# A nanobody against a schistosome dynein light chain

The target was a dynein light chain from Schistosomatidae, the family of blood flukes.

Target sequence: MEISPNLIESSETKALVCHTDMSQSMQDDIITICLKYWNSCHSSLDTPACIKNALDKKYGSAWHCIIGDEYNSCVTHDSQCFLDFKFEKKSFMVYKTSL

Starting nanobody: QVQLVESGGGLVQAGGSLRLSCAASGRISSLISFGWYRQAPGKQRELVAAILSDGFTLYGDFVKGRFTISRGNAKNTVYLQMNSLSVEDTAVYYCAARSRVYIVDRDGNVTSRIYWGQGTQVTVSS

A model of the two together, with the target as the first chain:
Amino acid sequence: MEISPNLIESSETKALVCHTDMSQSMQDDIITICLKYWNSCHSSLDTPACIKNALDKKYGSAWHCIIGDEYNSCVTHDSQCFLDFKFEKKSFMVYKTSL
Amino acid sequence: QVQLVESGGGLVQAGGSLRLSCAASGRISSLISFGWYRQAPGKQRELVAAILSDGFTLYGDFVKGRFTISRGNAKNTVYLQMNSLSVEDTAVYYCAARSRVYIVDRDGNVTSRIYWGQGTQVTVSS
């Protein structure tokens, strides 16, 4: 068995922002929220609902959340309310629309 | 590593125009956004304009349609066209860029790096 010393000793992970029209503070906050629920490890089926509900509470309705491996998408969204990023082979897309 | 160098500042009469330029070098593909900030003496640094990698733009409320942020064709240069300048626009103007890579620590805190230029002085005389 060969294990890289960097892989064994590293505690850092990375998220990569792909597309967004959000302010910097909003990007920071929403990535934090998304990864909080992703890391809680209960059910991947419920994770998008948890994220959406948290965003609705903090930023108002109506948020949408999609998590997957690979997909193409086209959505209409409120201005400054779209974020698409990757974390550990998963793509996260969150955006807000009117009710 | 990303380096940002501003140019185009100077003295201009009220009502006049200036075009600021910011040249980026280094790992430019790692950036999600560019922006212009300004700081007048004794005041906090404030956002003037930002442009994201998809071309979406944001402006500070005080801009009131007078300034336009844009990117050059090569994507390594960012411009701020400033029109209808007034004495209140006198400040040091800074180019900034934000990394698209976030570091996530074990507590779930996220951070990304901001790169700053050295600043260029804009002085508007009455």

The site on the target comprised a strand from Lys14 to Thr20, its flanking loops, a helix face from Gln24 to Asn39, and nearby Gln80 and Phe87. Numbering runs sequentially along each chain, with no antibody scheme, and residues belong to the nanobody unless marked as the target's.

Every structure and every effect on binding was computed, and none was measured.

## Around the target's Asp21 and Gln24

In round 1, the nanobody carrying p.Phe56Arg was predicted to match the starting design. In CDR2, the phenylalanine had rested against target Asp21 and Gln80. Arginine formed a salt bridge with the former but left the latter, and Ile32 lost touch with target Thr20. Gains and losses may have cancelled, and Phe56 stayed.

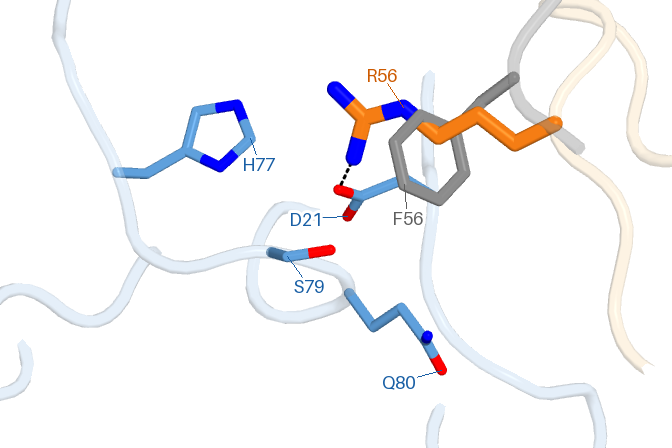
p.Phe56Arg beside target Asp21 and Gln80, with the old side chain gray, the new one orange and target residues blue. These views use one predicted model apiece and draw its polar contacts as dashes; the text follows the consensus of the predictions, so the two can differ.

Round 2 set p.Arg98Glu against the starting design: far weaker predicted binding. Arg98, in CDR3, had hydrogen-bonded to target Gln24 and made a salt bridge with target Asp28. The variant could not be placed reliably, plausibly because two negative charges would now face each other.

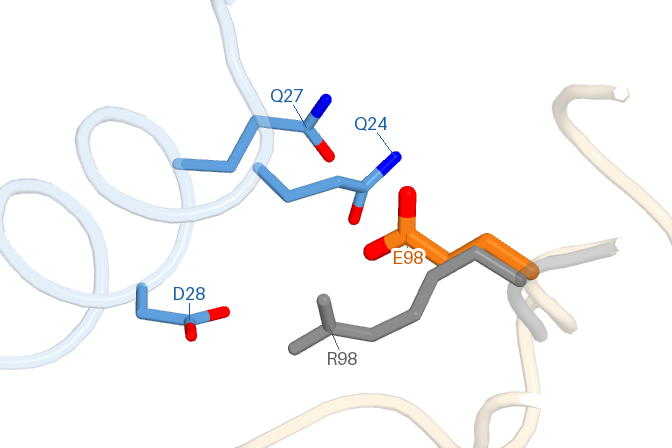
p.Arg98Glu laid onto the earlier pose, near target Gln24 and Asp28.

With p.Ile32Leu, in round 3, the nanobody was expected to bind about as tightly as before. Both side chains lay against target Val17 and Thr20, suggesting that this CDR1 position accepted either hydrophobic shape. Asp54 gained contact with target His19, while Arg100 lost target Leu16. Ile32 was retained.

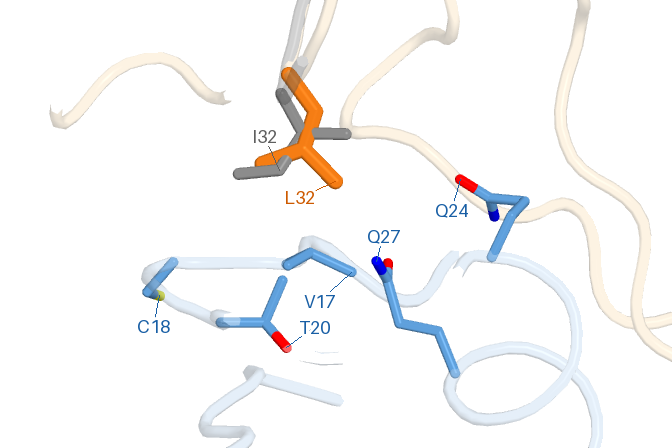
p.Ile32Leu beside target Val17 and Thr20.

The round 4 variant, p.Ser33Ala, fell far short of the starting design in predicted binding. Alanine removed the CDR1 hydroxyl that had hydrogen-bonded to target Gln24, and no dependable pose emerged. That small polar group apparently mattered, whether for the bond or for the loop's shape.

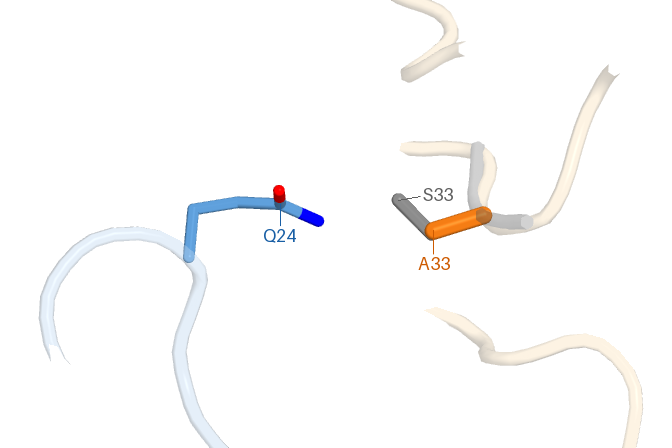
p.Ser33Ala laid onto the earlier pose, facing target Gln24.

## Along the helix and strand

Round 5 compared p.Val110Pro with the starting design: stronger predicted binding. Valine, in CDR3, had touched target Asp28 and Thr32, whereas proline sat against target Ile31, Thr32 and Leu35. Its nonpolar ring probably suited this greasier stretch of helix and may also have stiffened the loop. The change was carried forward.

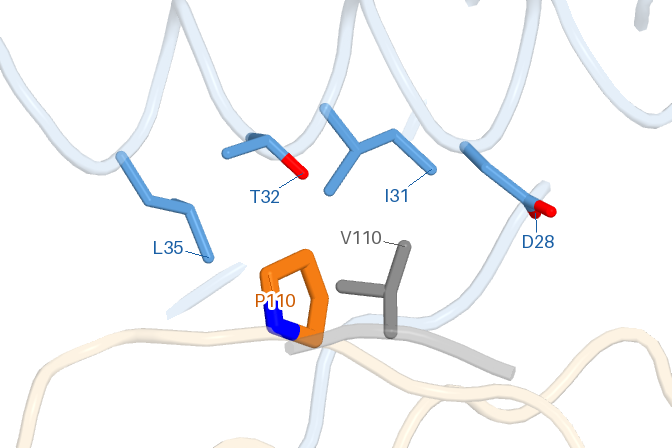
p.Val110Pro against target Asp28, Ile31, Thr32 and Leu35.

As for p.Val101Glu in round 6, modelled binding was about as tight as for the best design so far. A CDR3 packing contact with target Lys14 became a salt bridge. Charged groups must shed water to pair up, which may explain the lack of benefit. Val101 stayed.

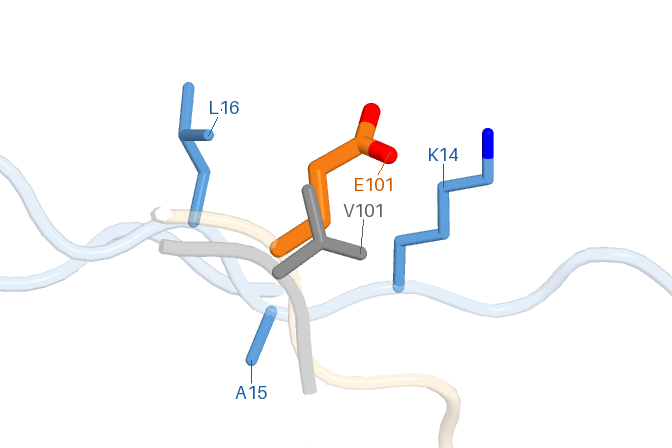
p.Val101Glu beside target Lys14.

In round 7, the nanobody carrying p.Ile32Pro was predicted to bind far less well than the best design so far. Isoleucine had covered target Val17 and Thr20, but the variant had no convincing placement. Proline restricts the backbone and lacks an amide hydrogen, so it may have distorted CDR1.

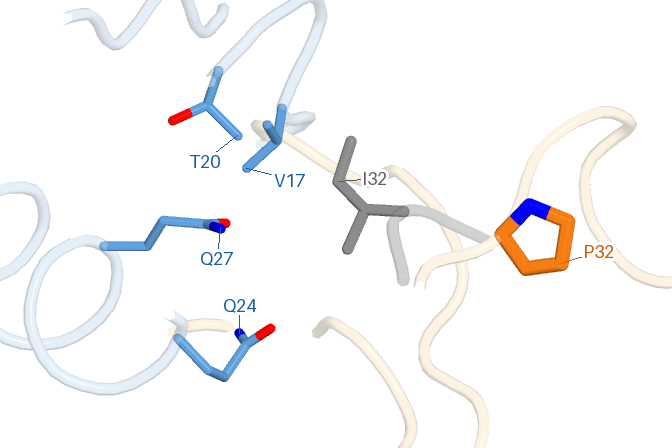
p.Ile32Pro laid onto the earlier pose, near target Val17 and Thr20.

Round 8 set p.Gly108Arg against the best design so far: much weaker in the prediction. Gly108, in CDR3, had only grazed target Leu35 and Asn39, and the variant's pose was uncertain. Such light contacts hardly explained the loss. Perhaps arginine lacked room, or the loop needed glycine's backbone freedom.

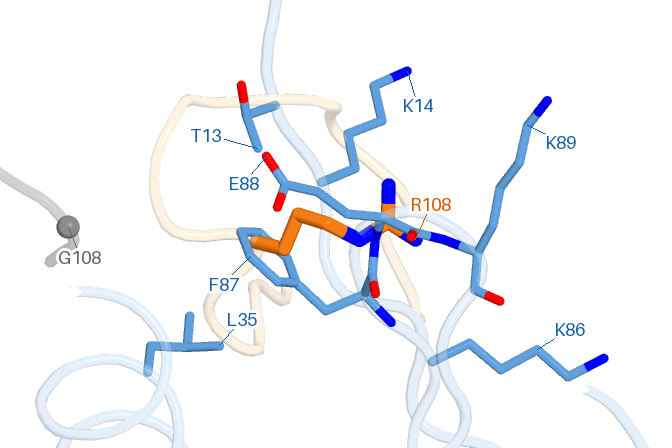
p.Gly108Arg laid onto the earlier pose, near target Leu35 and Phe87.

## CDR2 and the target strand

With p.Asp54His, in round 9, the nanobody was predicted to bind more tightly than the best design so far. Aspartate had merely brushed target Thr20. Histidine leaned on target His19 and hydrogen-bonded to it, so a ring offering both surface and polar atoms likely helped. His54 joined Pro110.

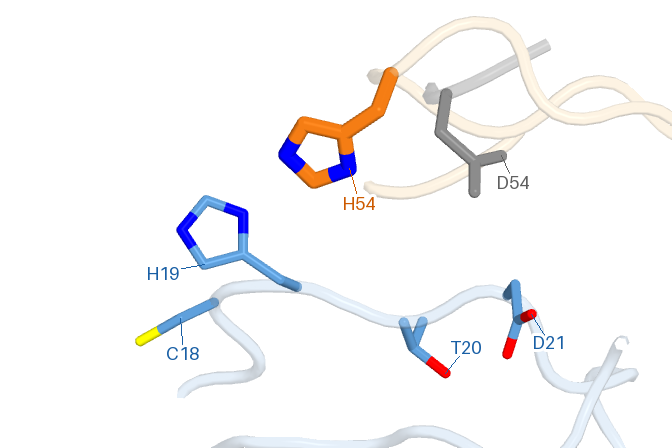
p.Asp54His beside target His19 and Thr20.

The round 10 variant, combining p.Phe56Gly, p.Leu58Asn and p.Arg100Phe, trailed the best design so far by a wide margin in predicted binding. Phe56 had contacted target Asp21 and Gln80, and Leu58 target Ser23 and Gln80. Arg100, in CDR3, had lain along target Leu16 and Val17, hydrogen-bonding to the target backbone at Val17 and Cys18. No reliable pose remained. Glycine removed a ring, and phenylalanine cannot donate arginine's side-chain hydrogen bonds, but no single change could be blamed.

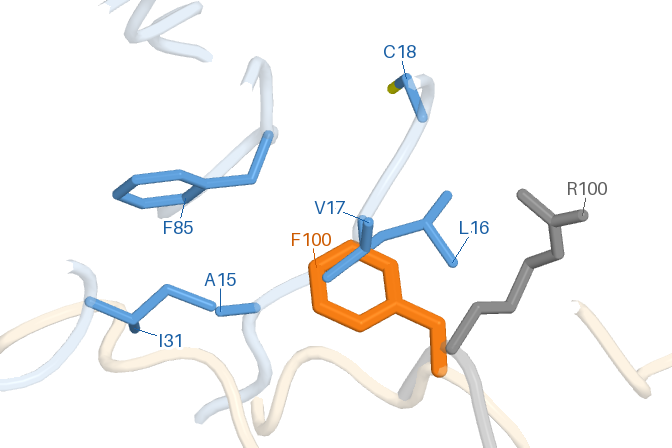
p.Arg100Phe laid onto the earlier pose, near target Leu16, Val17 and Cys18.

Round 11 weighed p.Leu52Thr against the best design so far: roughly equivalent predicted binding. The shorter threonine scarcely reached target Thr20 and Asp21, where leucine had rested, and Phe56 lost target Gln80. Those contacts seemed dispensable, but the change was not kept.

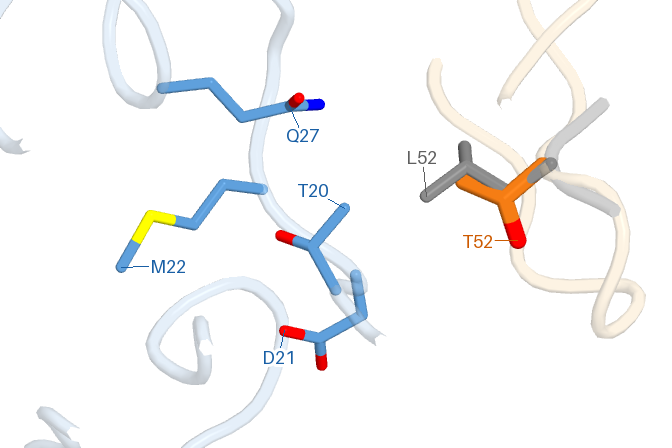
p.Leu52Thr beside target Thr20 and Asp21.

## The hydrophobic patches

As for p.Pro110Gly in round 12, predicted binding was far looser than for the best design so far. Proline's packing against target Ile31, Thr32 and Leu35 dwindled to a faint touch on that threonine. Glycine probably cost both nonpolar surface and loop rigidity.

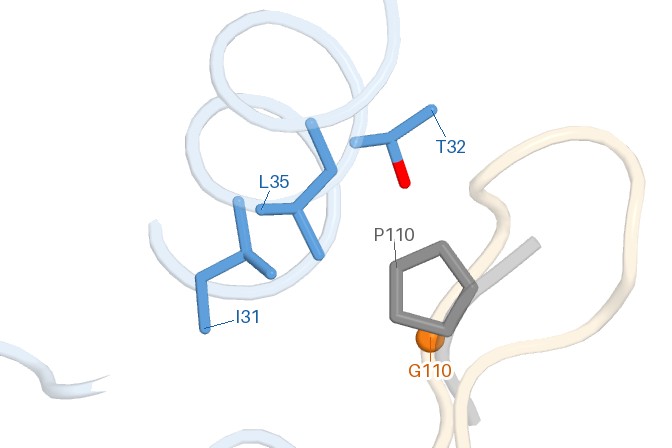
p.Pro110Gly against target Ile31, Thr32 and Leu35.

In round 13, the nanobody carrying p.Ile32Arg greatly underperformed the best design so far in modelled binding. Its placement was doubtful, and a long, charged side chain presumably fitted poorly where isoleucine had met target Val17 and Thr20.

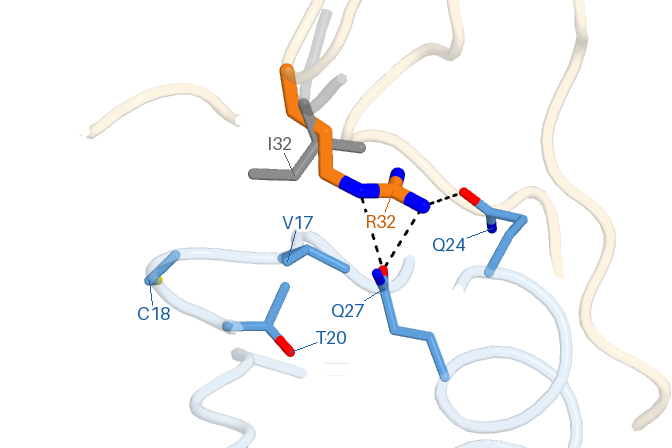
p.Ile32Arg near target Val17, Thr20 and Gln27.

Round 14 compared p.Val104Ile with the best design so far: about equal in the prediction. This CDR3 residue kept its backbone hydrogen bond to target Thr13 and its packing, except against target Phe87. Elsewhere, Ser53 gained a hydrogen bond to the backbone of target Thr20, a residue Ile32 no longer touched. Arg98 traded its salt bridge with target Asp28 for a hydrogen bond to target Gln24. The shifts apparently balanced, and Val104 stayed.

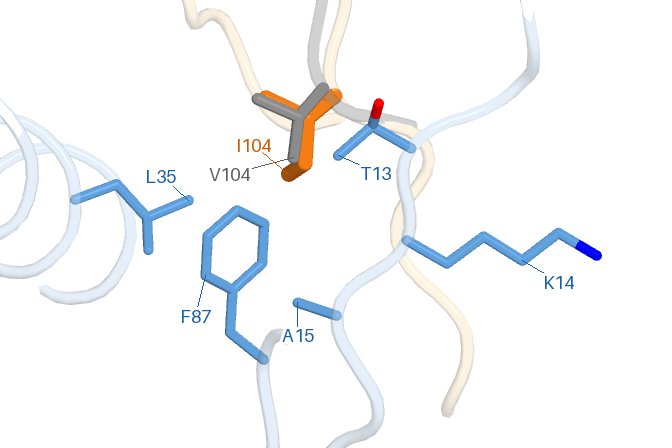
p.Val104Ile among target Thr13, Leu35 and Phe87.

## Across the three binding loops

With p.Leu52Thr, p.His54Asp and p.Leu58Asn together, in round 15, the nanobody was expected to bind more tightly than the best design so far. Thr52 gave up leucine's packing and only skimmed target Thr20 and Met22. The restored Asp54 kept a hydrogen bond to target His19 without the ring's packing. Asn58 still met target Ser23, though positions 56 and 58 both lost target Gln80, and Ser33 regained its bond to target Gln24.

Smaller polar residues may have let CDR2 settle differently against this polar surface. Threonine alone had made little difference, and histidine had earlier beaten aspartate, so the credit went to the combination. All three changes were carried forward.

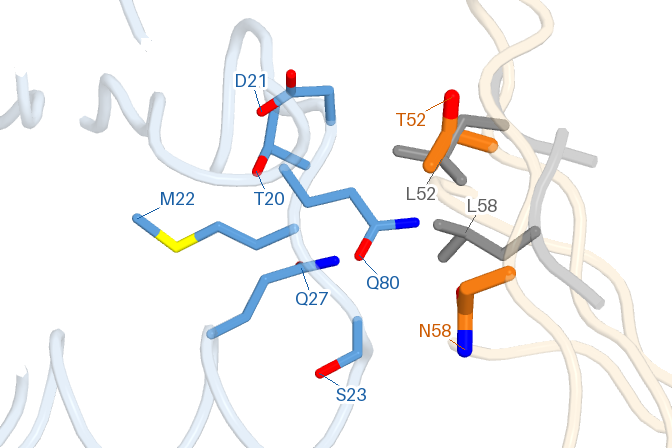
p.Leu58Asn and p.Leu52Thr near target Thr20, Met22, Ser23 and Gln80.

The round 16 variant, p.Ile32Glu, fell short of the best design so far in predicted binding. Glutamate still touched target Val17 but lost target Thr20. As with arginine, a charge seemed ill suited to this partly nonpolar spot.

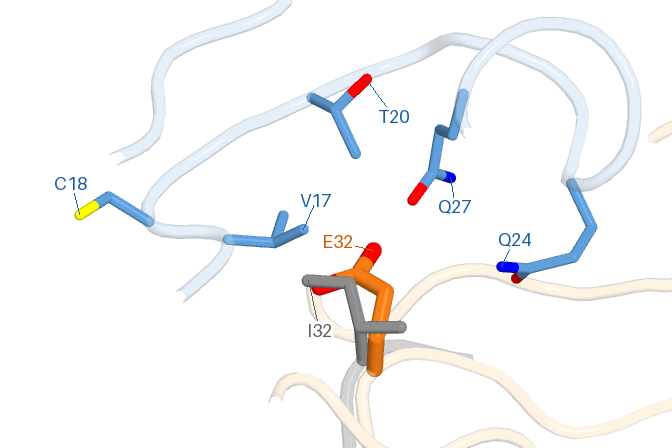
p.Ile32Glu beside target Val17 and Thr20.

Round 17 set p.Leu31Phe, p.Phe34Met and p.Pro110Gly against the best design so far: far weaker predicted binding. Neither CDR1 position touched the target consistently, before or after. Gly110 again surrendered most of the helix packing, while Ser33 lost its bond to target Gln24 and Arg98 its salt bridge with target Asp28. Round 12 made glycine the likely cause, though the other changes may have contributed.

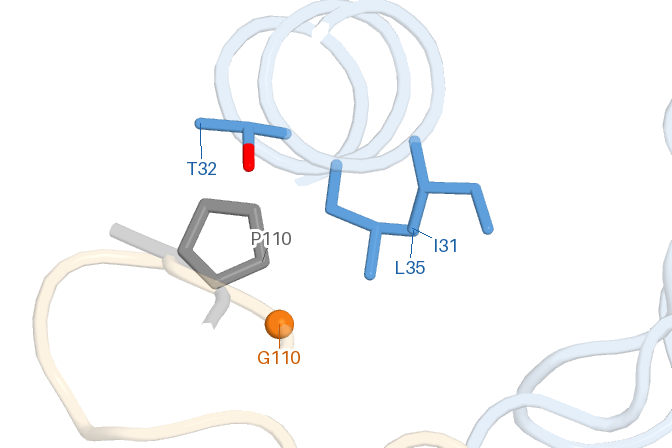
p.Pro110Gly near target Ile31, Thr32 and Leu35.

## The whole interface

The best design overall came from round 15 and differed from the start by p.Leu52Thr, p.Leu58Asn and p.Val110Pro. Its predicted binding was far better than the start's, with moderate confidence in the modelled interface.

Final nanobody: QVQLVESGGGLVQAGGSLRLSCAASGRISSLISFGWYRQAPGKQRELVAAITSDGFTNYGDFVKGRFTISRGNAKNTVYLQMNSLSVEDTAVYYCAARSRVYIVDRDGNPTSRIYWGQGTQVTVSS

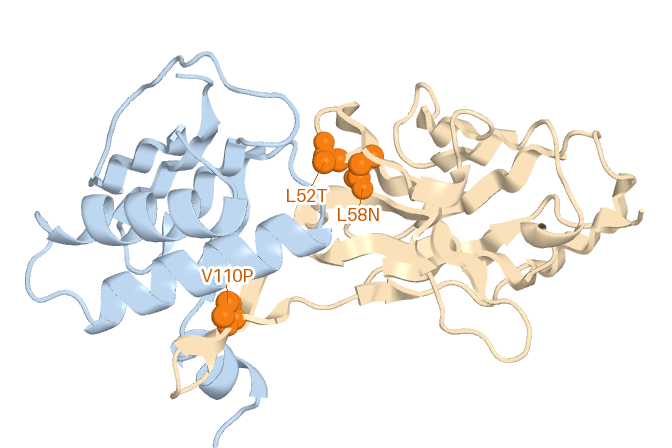
The final complex, with the target pale blue, the nanobody pale orange and side chains that differ from the start as orange spheres.

The predictions favored a CDR3 that paired backbone to backbone with the target, joining Arg100, Tyr102 and Val104 to target Val17, Ala15 and Thr13. On the helix, they favored a compact nonpolar ring at 110 and a positive Arg98 near target Asp28. Tyr102, never varied, also hydrogen-bonded to target Gln24 and Asp28. In CDR1 they preferred a branched hydrophobic residue at 32 and serine's hydroxyl at 33, and in CDR2 the polar set of Thr52, Asp54 and Asn58.

New salt bridges at 56 or 101 brought no clear predicted gain. The choices to avoid, by these predictions, were a charge or proline at 32, alanine at 33, a negative charge at 98, arginine at 108 and glycine at 110.